Researcher: The target is carbonic anhydrase from Aegilops tauschii.

Target sequence: MVFACADSRVCPSVTLGLEPGEAFTVRNIAAMVPCYCKNKHTGVGSAIEYAVCALKVEFIVVIGHSRCGGIKALLNLKDGADDTFHFVEDWVRIGYPARKKVKDECSEMPFEEQCGVLEKVRPFAPLATYHFVLCM

Starting minibinder sequence: QEISIEREFDPDHGEYRLVARAGGVEVYFIPVGNGVVFEIHMDISDLEEASRLARRLLRRLIEEARAQ

Computed backbone of the complex, before any changes:
Amino acid sequence: MVFACADSRVCPSVTLGLEPGEAFTVRNIAAMVPCYCKNKHTGVGSAIEYAVCALKVEFIVVIGHSRCGGIKALLNLKDGADDTFHFVEDWVRIGYPARKKVKDECSEMPFEEQCGVLEKVRPFAPLATYHFVLCM
Amino acid sequence: QEISIEREFDPDHGEYRLVARAGGVEVYFIPVGNGVVFEIHMDISDLEEASRLARRLLRRLIEEARAQ
Repeated sequence: MVFACADSRVCPSVTLGLEPGEAFTVRNIAAMVPCYCKNKHTGVGSAIEYAVCALKVEFIVVIGHSRCGGIKALLNLKDGADDTFHFVEDWVRIGYPARKKVKDECSEMPFEEQCGVLEKVRPFAPLATYHFVLCM
Repeated sequence: QEISIEREFDPDHGEYRLVARAGGVEVYFIPVGNGVVFEIHMDISDLEEASRLARRLLRRLIEEARAQ
């Protein structure tokens, strides 16, 4: 199974040298992997369930990239009610624990350097929980 | 490009992971329960080189993990 950013500069089949039929692929903003939740992000939840439980994929691959607009949006999130980009803001909040870590530990770095760190520390602990809950 | 492979502790997951690096590309081998997650980070300033490096690093990590 492959997760990749929806950014047009990223093409998972080119990156990995894949032919048709070789991978089950999900694309979304910033290649986020949500926590298990029956009521939120069910499109991605159904894709994970199918790949893990039905297809029994051997590997999950997550493809991140530099200069990610979704990571910038996450880092720029304001606390409180702001609905300017309701769906994008709700989506990138999946990475909020990682954002908090970067802001706590890297607050003295320039903004672009903080983005670079955040691109590499996305939370993947939910994948273990997803597999455990769905297949066991 | 010179490939480096290191074992790093990941405090967020409480486990060691293998990391392969070359040029603007990093590939992580992350054991998760009974499965494996590969995380790739690419510098998109040269997409063709990044793709070639990602495939090479992924192959090397799989070989290194099997040798452990």

Modeller: All structures and binding changes here are computed predictions, and none has been confirmed by measurement.

Researcher: The first variant carries D43S and I44S in a binder loop. D43 hydrogen-bonds to the target's S66, while I44 rests against its R9, H65 and S66. What happens?

Modeller: The modelled interface deteriorates sharply, and the binder can no longer be placed reliably. Two small serines probably cannot replace the hydrogen bonding and nonpolar bulk that secure this loop. The starting design remains the baseline.

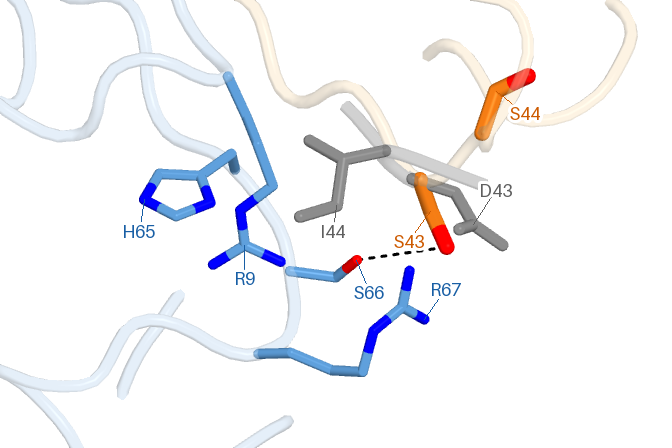
D43S and I44S beside target R9, H65, S66 and R67, with old side chains gray, new ones orange and target residues blue. In every panel, a dashed line is a polar contact in that particular model; the description keeps to bonds found in a majority of the models.

Researcher: What about E26S with R55E? The binder's E26 forms a salt bridge with target K120. R55, in the binder's helix, touches target T15 and L16 and hydrogen-bonds to the backbone of V14 and T15.

Modeller: Predicted affinity is about the same, so the baseline stays. S26 loses touch with the target, and E55 retains only L16. The lost polar contacts may be worth little because water competes for them.

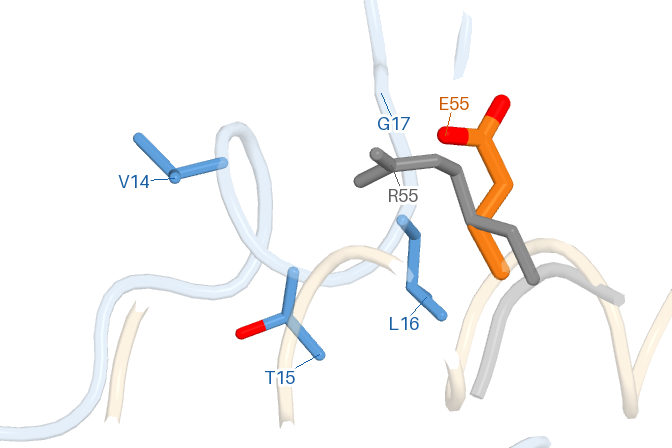
R55E with target V14, T15, L16 and G17.

Researcher: V36F and H41R lie in the binder's fourth strand. V36 meets target F59 and pairs with the backbone of I60. H41 sits against target H65, S66, E119 and K120, hydrogen-bonding to E119.

Modeller: The modelled interface holds level, and neither mutation is kept. F36 preserves valine's contacts, so there seems to be room for a ring. R41 only grazes the target and loses the E119 bond, yet the pair shows no net cost.

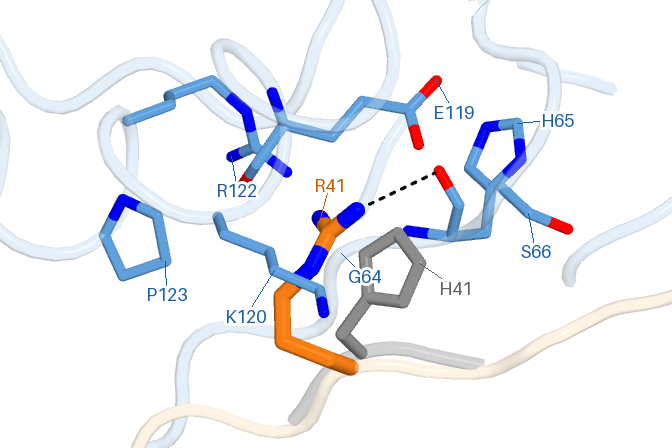
H41R among target G64, H65, S66, E119, K120, R122 and P123.

Researcher: Suppose H41Y is paired with M42L. H41 has the contacts just described, and M42 touches target T15 while pairing with the backbone of G64 and S66.

Modeller: Predicted affinity increases, and this variant becomes the baseline. Y41 keeps histidine's partners, including the E119 hydrogen bond. L42 keeps methionine's and adds target I63 and H65. Branched leucine may fill that space more snugly while tyrosine offers a broader ring, though their contributions cannot be separated.

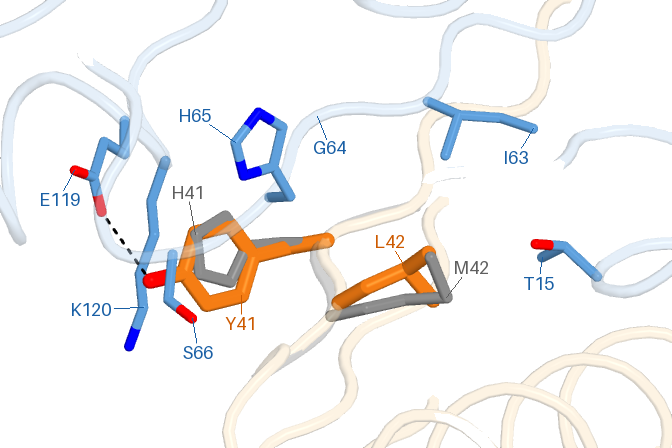
H41Y and M42L with target T15, I63, G64, H65, S66, E119 and K120.

Researcher: How do I44F and L47A fare? The binder's I44 now touches target R9, H65, S66 and R67, and L47 leans on R9.

Modeller: The modelled interface deteriorates, so both are dropped. F44 still meets R9 and H65 and reaches target V10, but A47 is too short to maintain contact. Reduced cover over R9 or an awkward fit of the ring could be responsible.

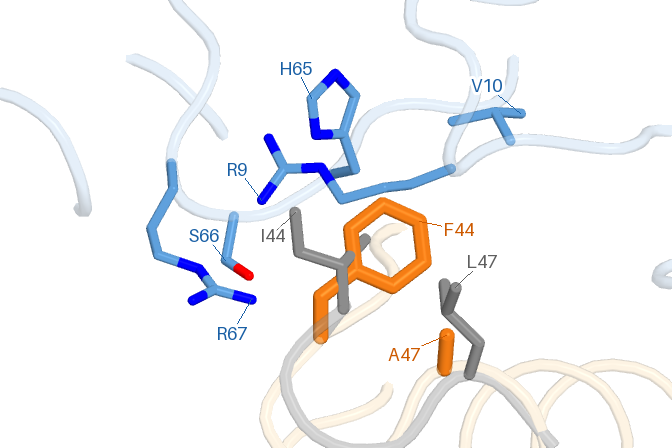
I44F and L47A near target R9, V10, H65, S66 and R67.

Researcher: Take V36A and Y41E. The binder's V36 lies against target F59, and Y41 spans target H65, S66, E119 and K120.

Modeller: Predicted affinity decreases, and the baseline stands. The binder shifts position, with A36 still touching F59. E41 gains a salt bridge to target R122 but loses H65, S66, K120 and the bond to E119. Replacing a ring with a negative charge beside E119 plausibly costs more than the bridge returns.

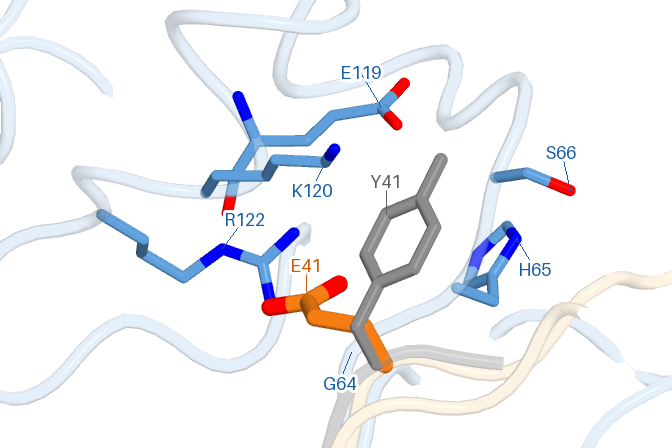
Y41E with target G64, H65, S66, E119, K120 and R122.

Researcher: And V32I with E39Q? In the baseline, V32 has no lasting contact with the target, and E39 only brushes its V62, R122 and F124.

Modeller: There is no appreciable change in predicted affinity, and neither is adopted. I32 reaches target F124 and A128, while Q39 touches F124 and hydrogen-bonds to the K120 backbone. Extra contacts evidently need not add up to a gain.

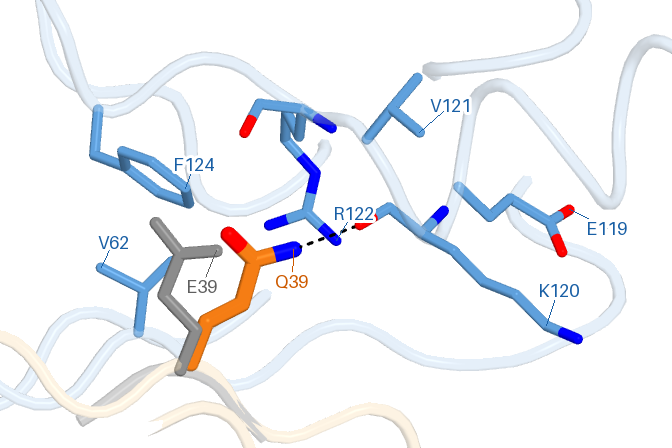
E39Q near target V62, E119, K120, V121, R122 and F124.

Researcher: Next are R17Q and A54S. The binder's R17 lies against the similarly charged target R122, and A54 skims target T15.

Modeller: The modelled interface is essentially unchanged, as is the baseline. Q17 no longer engages the target, and S54 stays marginal. Any repulsion between the arginines may be too mild for its removal to matter.

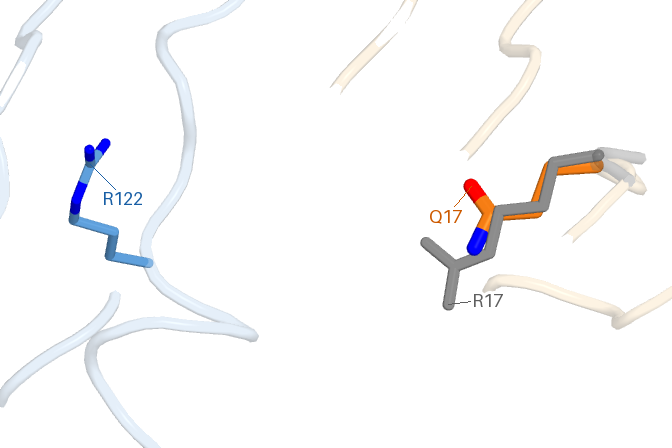
R17Q beside target R122.

Researcher: What follows from L42M and I44K? The binder's L42 touches target T15, I63 and H65, and I44 fits against target R9 and H65 through R67.

Modeller: Predicted affinity decreases steeply, and both are discarded. M42 keeps its backbone pairing but gives up I63 and H65. K44 makes no stable contact, and the binder's L47 loses R9 too. Lysine is probably a poor match for a site flanked by the target's positive R9 and R67.

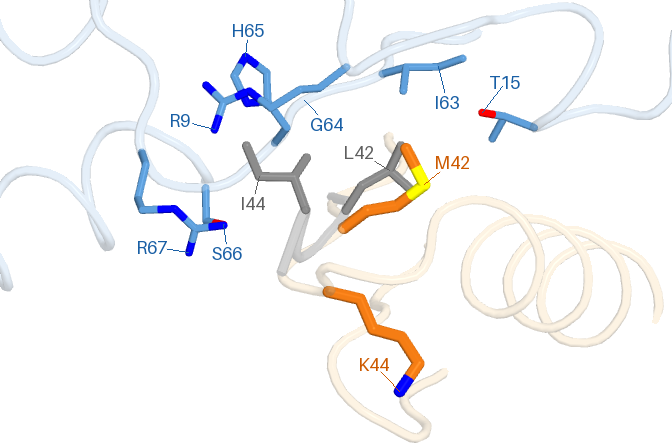
L42M and I44K with target R9, T15, I63, G64, H65, S66 and R67.

Researcher: Consider E39D and S51D. E39 lightly touches target V62, R122 and F124, while S51, in the binder's helix, contacts target V14.

Modeller: The modelled interface improves, making this the new baseline. D39 settles against target P123. D51 touches V14 and T15 and hydrogen-bonds to T15, and the binder's I30 now meets target F124. Aspartate's short hydrogen-bond acceptor may suit the threonine well, but either mutation could supply the gain.

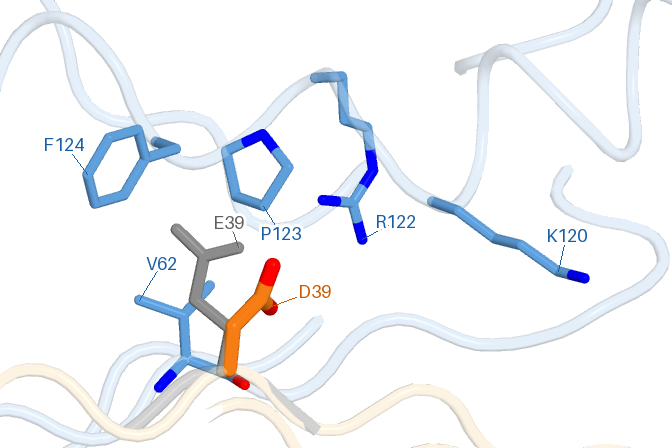
E39D near target V62, K120, R122, P123 and F124.

Researcher: What of I3E and V32L? The binder's I3 has no regular partner on the target, and V32 just grazes target L127 and H131.

Modeller: Predicted affinity decreases, so neither is retained. E3 remains out of contact, and L32 touches target A128. These contacts do not explain the loss.

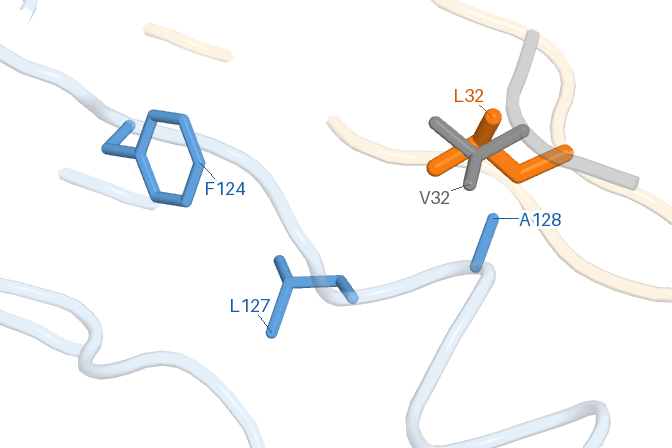
V32L with target F124, L127 and A128.

Researcher: F38P and L42F are both in the fourth strand. F38 touches target F59 and V61 and pairs with the backbone of I60 and V62. L42 nestles against target T15, I63 and H65.

Modeller: The modelled interface deteriorates greatly, and the baseline holds. P38 loses F59 and the I60 pairing, the binder's V36 also loses its I60 bond, and F42 loses T15. Proline has no backbone NH to donate, so it likely disrupts the pairing between binder and target strands. That leaves the effect of F42 uncertain.

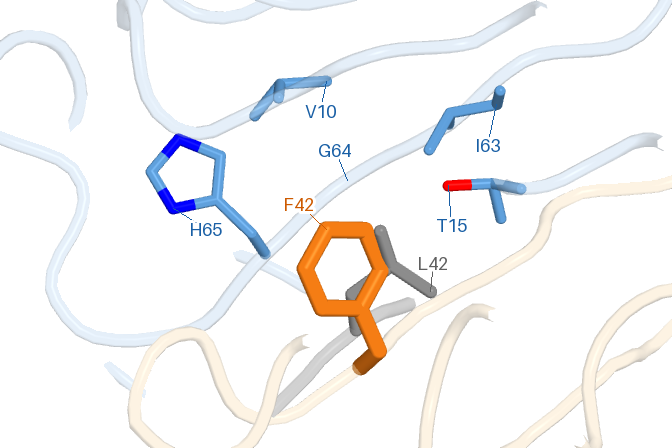
L42F among target V10, T15, I63, G64 and H65.

Researcher: Now E26I with D43G. The binder's E26 has its salt bridge to target K120, and D43 its hydrogen bond to target S66.

Modeller: Predicted affinity decreases markedly, and both are left behind. I26 touches K120 without the charge pairing, G43 scarcely reaches S66, and the neighbouring I44 loses target R9 and H65. Since an earlier variant tolerated losing that salt bridge, suspicion falls on glycine loosening the loop.

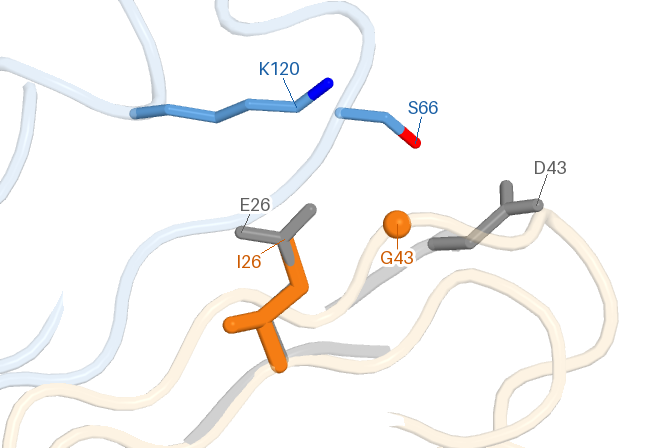
E26I and D43G with target S66 and K120.

Researcher: How about I30R and D51Y? The binder's I30 rests on target F124, while D51 contacts target V14 and T15 and hydrogen-bonds to T15.

Modeller: A large decrease in predicted affinity leaves the baseline in place. R30 still meets F124. Y51 loses the T15 bond but forms others to the backbone of target R9 and C11. A charge against F124 or crowding by tyrosine might outweigh those bonds.

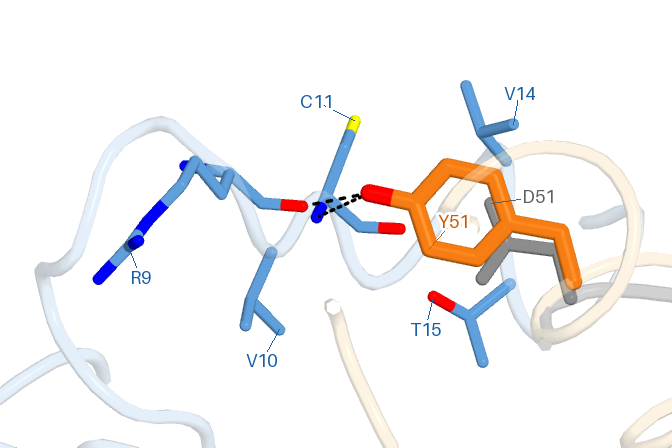
D51Y near target R9, V10, C11, V14 and T15.

Researcher: Another variant has D12R and L47K. The binder's loop residue D12 forms a salt bridge with target K101, and L47 lies against target R9.

Modeller: The modelled interface deteriorates, and neither goes forward. R12 still touches K101 and K47 still touches R9, but the salt bridge is gone. Each mutation sets a positive charge against another, which likely explains the loss.

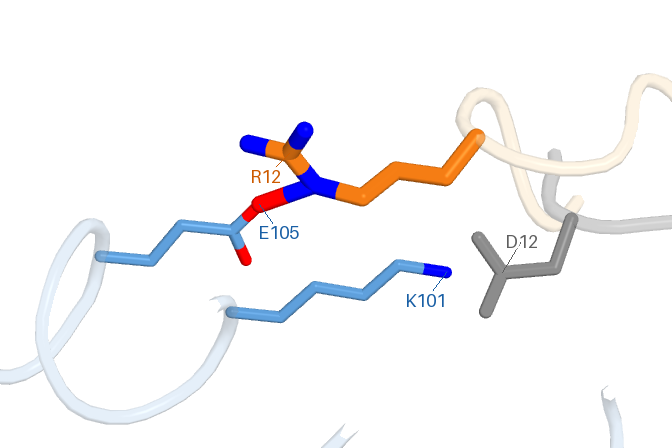
D12R with target K101 and E105.

Researcher: What do H13Y and F29W do? The binder's H13 makes only glancing contact with target F124, and F29 has no consistent contact.

Modeller: Predicted affinity stays about level, so the baseline is unchanged. Y13 touches target L127 and hydrogen-bonds to the A125 backbone, while W29 remains disengaged. These positions seem peripheral enough to accept larger rings without benefit.

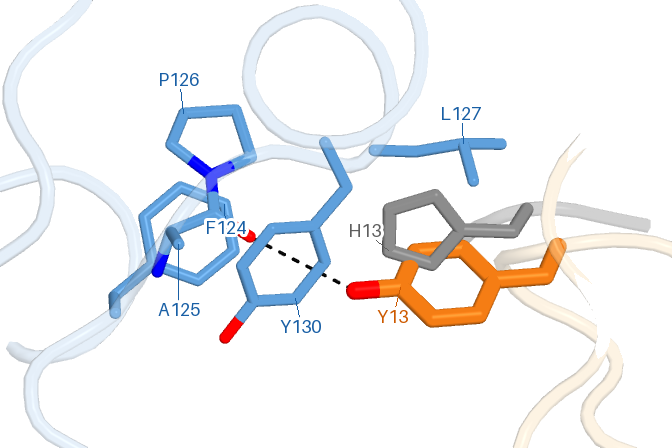
H13Y beside target F124, A125, P126, L127 and Y130.

Researcher: And G33S with D51L? The binder's loop residue G33 brushes target H131, and D51 sits against target V14 and T15, hydrogen-bonding to the latter.

Modeller: The modelled interface deteriorates severely, and both are set aside. S33 loses contact, L51 keeps T15 without the hydrogen bond, and the binder's R55 no longer lies against T15 and L16. As with tyrosine, a bulkier residue at 51 may fit poorly, although serine could also strain a loop that relies on glycine.

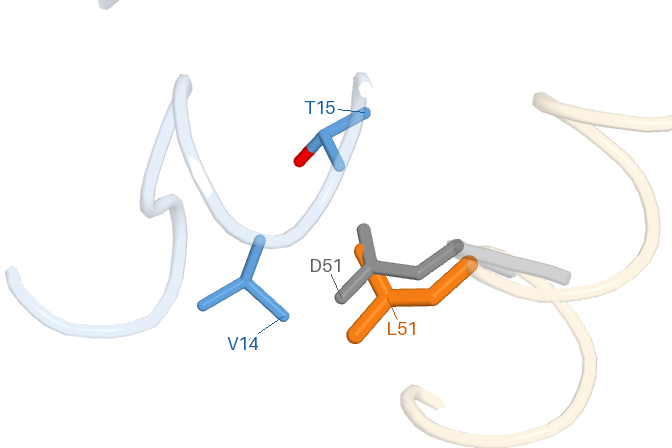
D51L with target V14 and T15.

Researcher: Which design comes out best overall?

Modeller: The one carrying E39D, H41Y, M42L and S51D. Its predicted affinity is far higher than the starting design's, and its interface is modelled with confidence.

Final sequence: QEISIEREFDPDHGEYRLVARAGGVEVYFIPVGNGVVFDIYLDISDLEEADRLARRLLRRLIEEARAQ

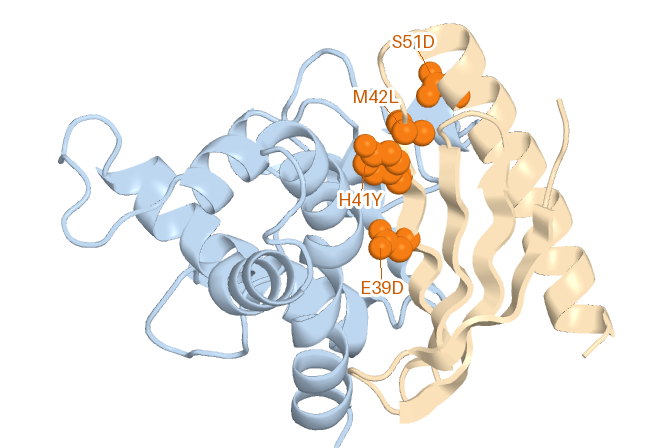
The final complex, with the target pale blue, the binder pale orange and side chains that differ from the start shown as orange spheres.

Researcher: So what does this target want from a binder?

Modeller: The predictions favor a strand, binder residues 36 to 42, paired backbone to backbone with the target from I60 to S66. Nonpolar F38, I40 and L42 cover target F59, V61 and I63, while tyrosine at 41 offers a ring and a hydrogen bond to target E119. Beyond the strand, they favor D43 bonding to target S66, with aliphatic I44 and L47 against target R9.

A small polar residue suits binder position 51, with aspartate bonding to target T15 in the best design. That design also has aspartate at 39 beside target P123, isoleucine at 30 against target F124, and aspartate at 12 opposite target K101.

Because mutations came in pairs, individual preferences remain inferences. The predictions argue against proline in the pairing strand, stripping the side chains at 43 and 44, bulk at 51, a negative charge at 41, and positive charges facing the target's R9 or K101.